Designing a nanobody against a bacterial DUF5615 domain-containing protein

How can a nanobody grip a surface where hydrophobic side chains sit among charges and polar loops? This site on a bacterial DUF5615 domain-containing protein poses that problem, since covering its leucines and phenylalanines also means taking water from their polar neighbors. Nothing here is measured, as every structure and effect on binding comes from computation.

Target sequence: MKLLLDQNLSHKLIAILESEYPGSRHVRDLQLSRADDDTVWDFAAKNGFAIVSKDADFLNRSLLKWHPPKVIQLCLGNCTTSRIREVLLKERDAIDDFFSRPEESVLILE

Starting nanobody: EVQLVESGGGLVQAGGSLRLSCVASGITLGDGFLAWYRQPPGNERDWVATIYGKYIDYADSVKGRFTVSRDNAKNTLYLQMNSLEPEDTATYYCWDFAHEIWGQGTLVTVSS

A model of the two together, with the target as the first chain:
């Protein structure tokens, strides 16, 4: 599964995550950084991305609309890009299981 | 065969206008993710404009002067370029995200 990183995450994560999450993109690299949440949501659904975000906007949207796309909600507080990388790599098996389960729309990582 | 073909380039005086077209064959553009890029002589390709459904965004250097649009009946993406400046001189390419294809480009030369 490929990840779409929302605007509040560092675009530098893409290079770091390339081997584990190939095909992942950042909204800045797609020139979607000024798009509203509805546009980002629709793009992710139609192009096979899971959305990764630190704020609750996509979490709340997932509760109302369900997947696709699936949402990975980061609840890490104020954290470094290195910490976000650690969590996404550490939780790879949990993320893989999450992607395989049609009955789950949001995964919260803490 | 999936193909994008740009046209409408040419030589224009500073302050002038041009309309570029990008006609798709073998695919339907629809409300898909499409973009215009340009490559100034001897330089890298620079992003110009994106259209996806109702979402439109522009590079700051062209905002207010360029307008991207599409005509789904003609399977065509357009770039209206007004108030052209010599710095707009480049080969202009259209790009389709879903199929990862580029057109062959159309040259725009803006003389002072």
């Amino acid at each position: 599964m490929k990840l779409l990183l929302d605007q509040n995450l560092s675009h530098k994560l893409i290079a770091i995550l390339e081997s584990e999450y190939p095909g992942s993109r950042h909204v800045r690299d797609l020139q979607l950084s000024r798009a509203d949440d509805d546009t980002v949501w629709d793009f992710a659904a139609k192009n096979g991305f899971a959305i990764v975000s630190k704020d609750a906007d996509f979490l709340n949207r997932s509760l109302l609309k369900w997947h696709p796309p699936k949402v990975i909600q980061l609840c890490l507080g104020n954290c470094t890009t290195s910490r976000i990388r650690e969590v996404l790599l550490k939780e790879r098996d949990a993320i893989d299981d999450f992607f395989s389960r049609p009955e789950e729309s949001v995964l919260i990582l803490e | 065969e999936v193909q994008l073909v740009e046209s409408g380039g040419g030589l224009v005086q500073a302050g002038g206008s041009l309309r570029l077209s990008c006609v798709a064959s073998g695919i339907t553009l629809g409300d898909g993710f499409l973009a215009w890029y340009r490559q100034p002589p001897g330089n890298e390709r620079d992003w110009v404009a994106t259209i996806y459904g109702k979402y439109i965004d522009y590079a700051d250097s062209v905002k207010g002067r360029f307008t991207v649009s599409r005509d789904n009946a003609k399977n065509t993406l357009y770039l209206q370029m007004n108030s052209l400046e010599p710095e707009d001189t480049a080969t202009y390419y259209c790009w389709d995200f879903a199929h990862e294809i580029w057109g062959q480009g159309t040259l725009v030369t803006v003389s002072s």

Numbering is sequential along each chain, with no antibody scheme. All mutations are in the binder, and each candidate is built on and compared with the baseline, the best design so far.

1. What do Y52→L and D57→Y do together in CDR2? Prediction: the candidate ranks far worse. In the baseline, binder Y52 packs on target T39 and F43 and hydrogen-bonds to D42 and the F43 backbone, while binder D57 forms a salt bridge with target R34. The candidate has no reliable pose, and neither mutation can be singled out.

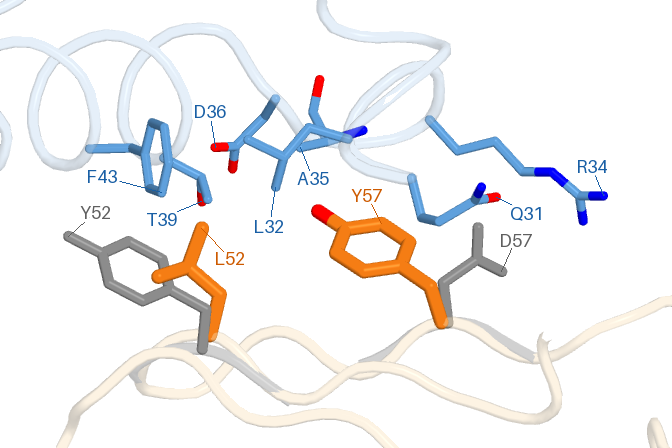
Y52→L and D57→Y overlaid on the earlier pose near target R34, T39 and F43, with old side chains gray, new ones orange and target residues blue. Only one of the repeated predictions is pictured each time, with dashes for its possible hydrogen bonds; a bond that most other predictions lack is treated as absent in the text.

2. What follows from F97→I in CDR3? Prediction: affinity falls. The phenylalanine lies against target L30, F43, N47 and F49, whereas isoleucine reaches only L30 and F43. Binder Y55 also loses its packing on target R34. A shorter, branched side chain probably cannot span this patch.

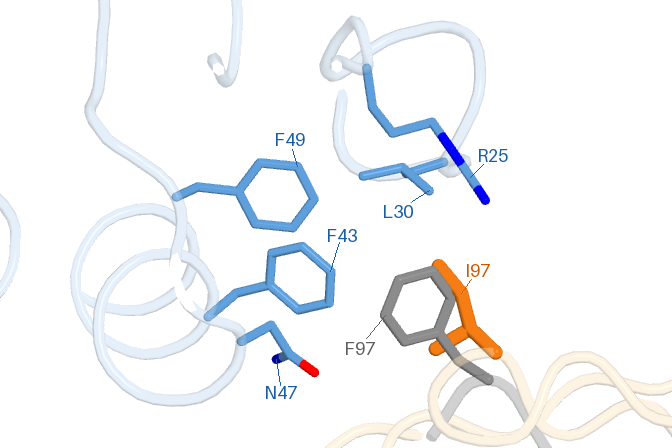
F97→I with target L30, F43, N47 and F49.

3. How does D57→N fare in CDR2? Prediction: binding is improved. The salt bridge to target R34 gives way to a hydrogen bond with the target Q31 backbone. An amide can donate to a carbonyl, as a carboxylate cannot, and this may outweigh an ion pair that competes with water. N57 enters the baseline.

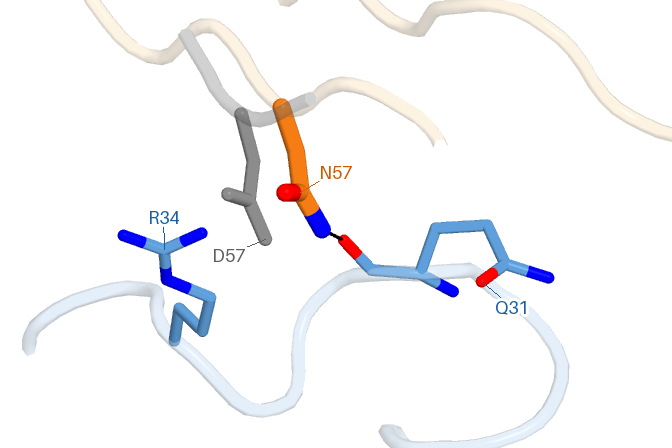
D57→N with target Q31 and R34.

4. What happens when F97→I accompanies A98→S in CDR3? Prediction: affinity falls sharply. The ring bridging target L30, F43, N47 and F49 is removed, as is an alanine that only grazes target N47. No dependable pose emerges. Isoleucine was already unfavorable alone, but the serine's share is unknown.

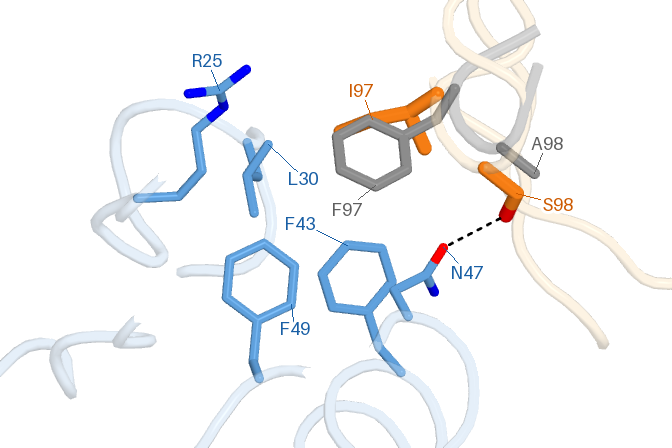
F97→I and A98→S near target L30, F43, N47 and F49.

5. What is the effect of Y55→L in CDR2? Prediction: the mutation is computed to be strongly unfavorable. The tyrosine hydrogen-bonds to the target Q31 backbone and packs against Q31, L32, R34, A35 and T39. With leucine, the binder's placement is uncertain, suggesting that hydrophobicity alone is not enough here.

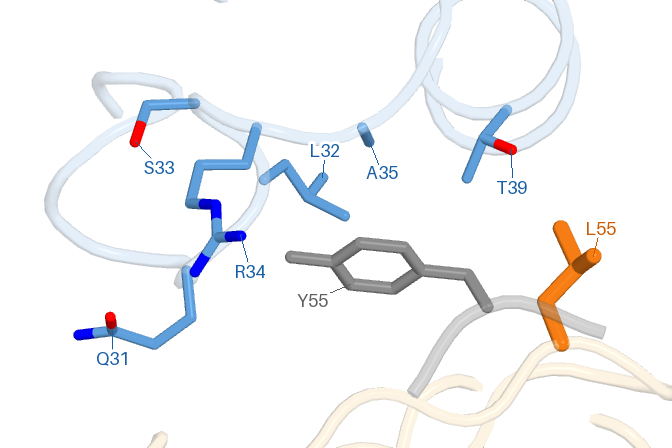
Y55→L beside target Q31, L32, A35 and T39.

6. How does the larger ring of F97→W compare? Prediction: it ranks worse. Tryptophan keeps target L30, F43 and F49, adds R25 and hydrogen-bonds to N47, while binder Y52 loses its bond to the target F43 backbone. The bulk may shift the fit, but these contacts do not clearly explain the result.

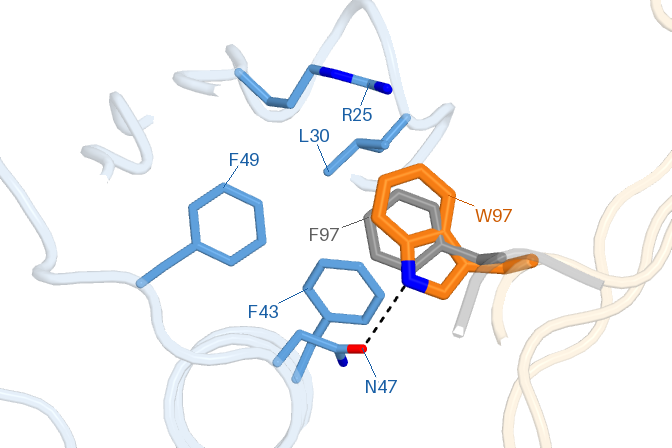
F97→W with target R25, L30, F43, N47 and F49.

7. What comes of L34→V in CDR1 with Y52→F in CDR2? Prediction: affinity rises. Binder position 34 makes no lasting target contact either way. Binder F52 gives up the tyrosine's hydrogen bonds and packs on target T39, D42, F43 and K46. The ring may settle better without its hydroxyl, although valine could contribute indirectly. Both mutations are carried forward.

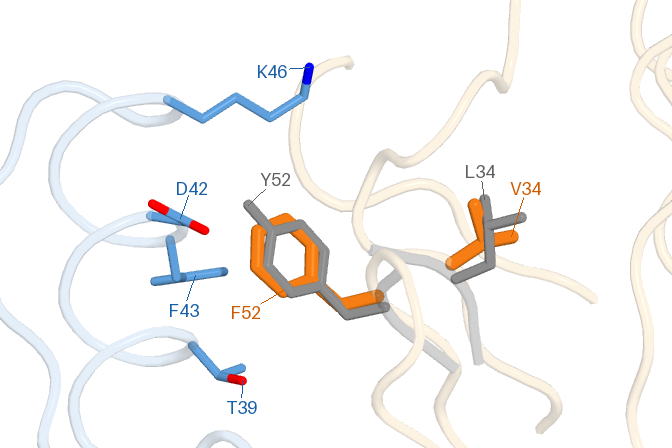
Y52→F and L34→V, shown with target T39, D42, F43 and K46.

8. Where do G32→Q in CDR1 and Y55→M lead? Prediction: binding is greatly reduced. The glycine brushes target K46, and glutamine finds no stable partner. Methionine keeps target L32 and T39 but loses A35 and the Q31 backbone bond. Those losses are a plausible cause, though the mutations are not separated.

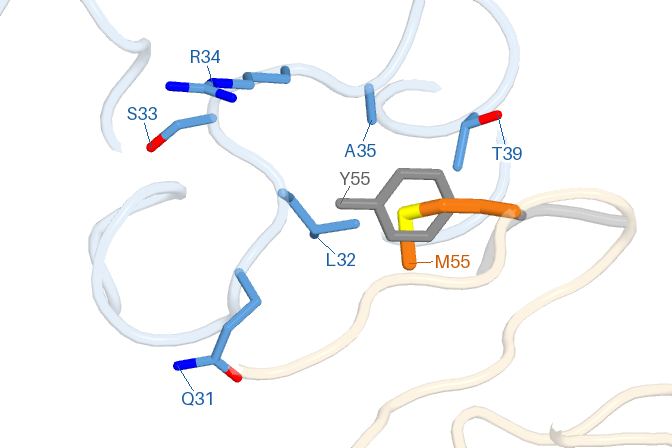
Y55→M beside target Q31, L32, A35 and T39.

9. How does G32→P combine with Y55→S? Prediction: the pair ranks much worse. No trustworthy pose is found. Serine has a hydroxyl but probably lacks the reach to replace tyrosine at the target Q31 backbone, and proline may also constrain CDR1.

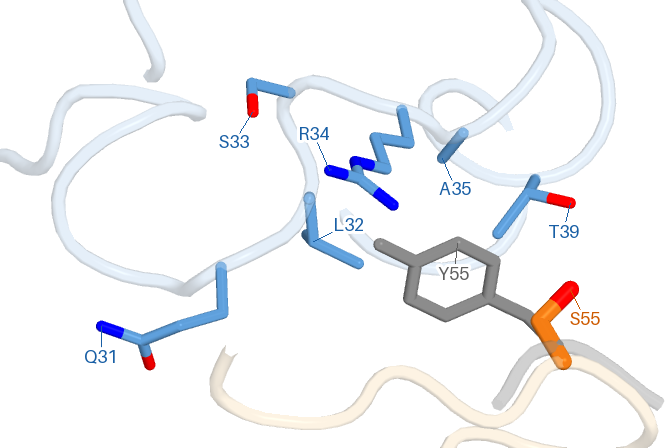
Y55→S overlaid on the earlier pose near target Q31, L32, A35 and T39.

10. What does F33→N do in CDR1? Prediction: affinity falls steeply. Phenylalanine covers target L30, L32 and F43, while asparagine touches only F43. A small polar amide seems a poor match for this hydrophobic cluster.

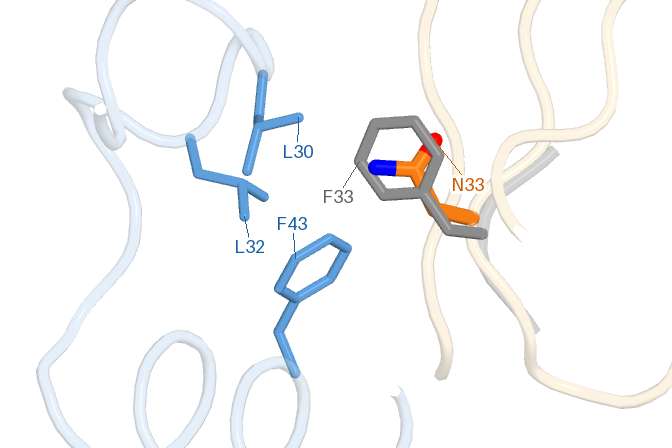
F33→N with target L30, L32 and F43.

11. What if Y55→D and A98→K introduce charges? Prediction: the combination is computed to be highly unfavorable. The binder has no clear placement. Aspartate offers neither a ring for target L32, A35 and T39 nor a donor for the Q31 backbone. The role of the lysine, replacing an alanine beside target N47, is unresolved.

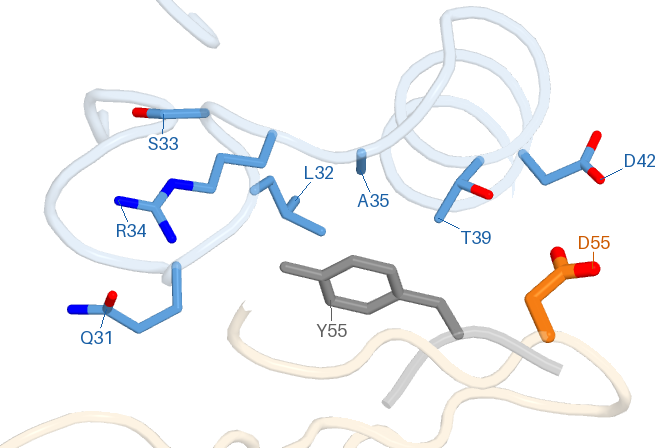
Y55→D near target Q31, L32, R34, T39 and D42.

12. What does a hydroxyl change in F33→Y? Prediction: the candidate ranks better. The ring still covers target L30, L32 and F43, and a hydrogen bond to the L30 backbone appears. The gain likely comes from adding a polar anchor without sacrificing packing. The baseline now includes Y33.

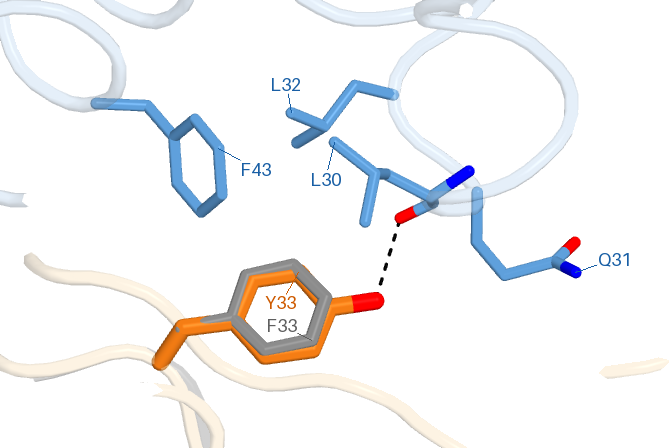
F33→Y with target L30, Q31, L32 and F43.

13. How does F52→D perform? Prediction: binding is reduced. Aspartate forms a salt bridge with target K46, and the backbone of binder D31 gains a hydrogen bond to that lysine. Packing on target T39, D42, F43 and K46 disappears, however, and the polar gains apparently cannot repay it.

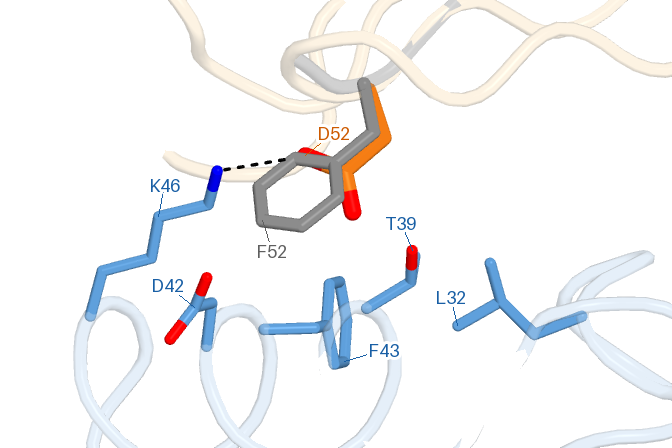
F52→D with target T39, D42, F43 and K46.

14. What results from T50→G in CDR2? Prediction: affinity falls. The threonine only skims target Q31, and glycine makes no persistent contact. Binder Y33 loses target L32, and binder Y55 loses its bond to the target Q31 backbone. A side chain here may help hold both rings in place.

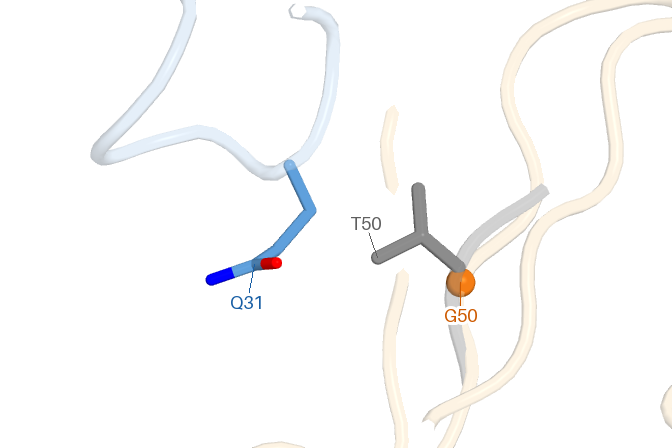
T50→G beside target Q31.

15. And what about T50→L? Prediction: binding is essentially unchanged. Leucine rests more fully on target Q31, to no evident benefit. This fits a supporting role that either side chain can fill. The baseline keeps T50.

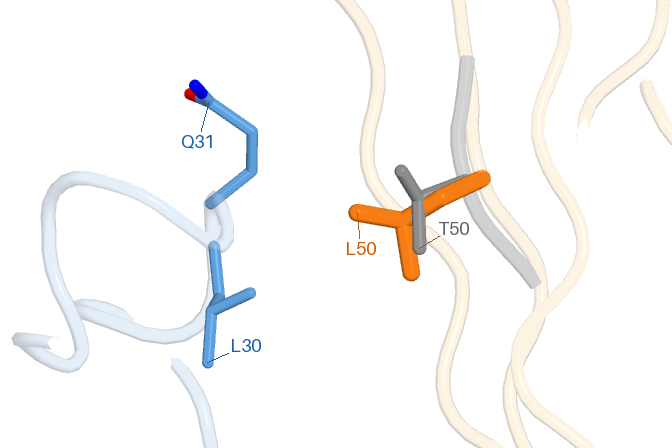
T50→L beside target L30 and Q31.

16. What is the outcome of G32→L with F97→V? Prediction: the pair is computed to be unfavorable. The leucine just brushes target K46 and N47. Valine keeps target F43, N47 and F49, loses R25 and L30, and bonds through its backbone to target K2. Binder W95 takes up target R25 and L30, and the binder Y33 backbone bonds to target N47. This rearrangement seems not to compensate, though neither mutation is isolated.

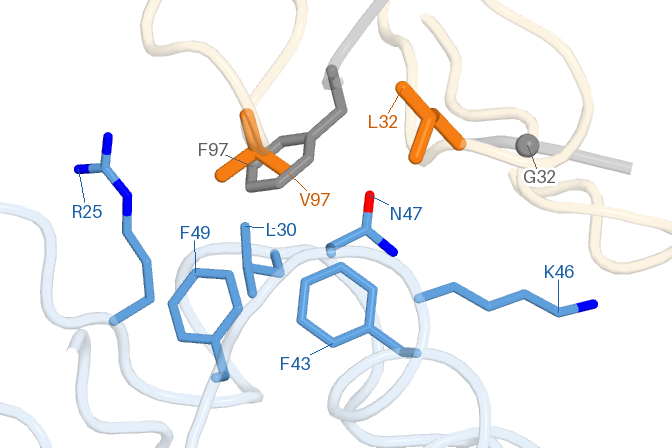
F97→V and G32→L with target R25, L30, F43, K46, N47 and F49.

17. How does Y55→T compare? Prediction: binding is sharply reduced. Threonine packs on and hydrogen-bonds to target T39, but loses L32, A35 and the Q31 backbone. Binder Y33 also parts from target L32. The short side chain appears unable to link the target's loop and helix as tyrosine does.

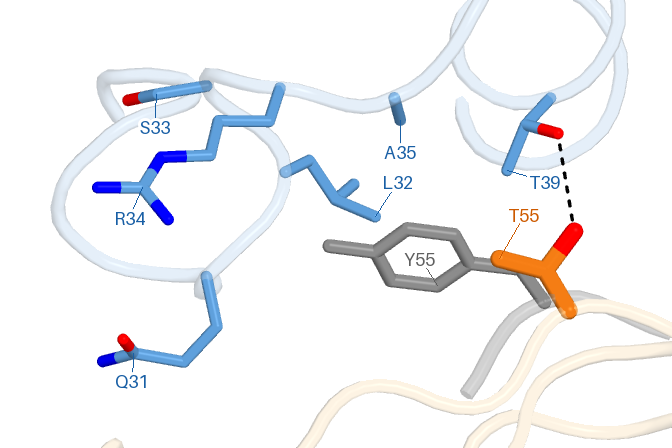
Y55→T beside target Q31, L32, A35 and T39.

The best design is candidate 12, carrying F33→Y, L34→V, Y52→F and D57→N. It ranks far better than the start, and its interface is predicted with confidence.

Final nanobody: EVQLVESGGGLVQAGGSLRLSCVASGITLGDGYVAWYRQPPGNERDWVATIFGKYINYADSVKGRFTVSRDNAKNTLYLQMNSLEPEDTATYYCWDFAHEIWGQGTLVTVSS

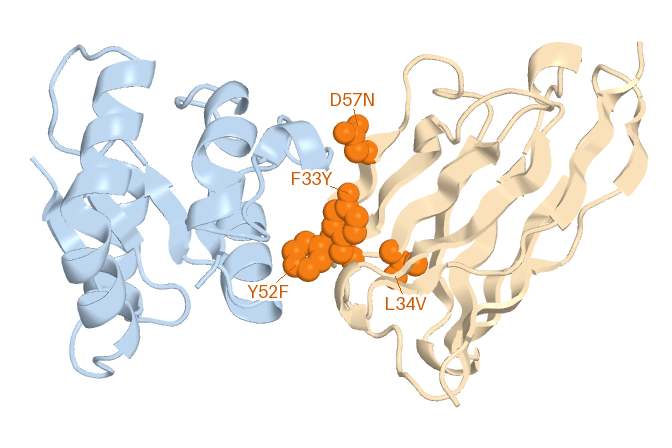
The final complex, with the target pale blue, the binder pale orange and side chains that differ from the start as orange spheres.

For this target, the predictions favor aromatic rings over the hydrophobic surface, with neutral hydrogen bonds to the backbone beside it. Binder Y33 covers target L30, L32 and F43 while bonding to the L30 backbone. Binder Y55 spans target L32, A35 and T39 and bonds to the Q31 backbone; every candidate replacing it ranks far worse. Binder N57 meets the same stretch of backbone, and framework W47 packs on target Q31. Phenylalanine suits binder position 52, against the helix from target T39 to K46, and binder position 97, across target R25, L30, F43, N47 and F49.

The predictions argue against shrinking these rings, enlarging binder F97 to tryptophan, or removing the side chain at binder position 50. Salt bridges to target R34 or K46 are computed to be worth less here than the backbone bond or ring packing available in their place.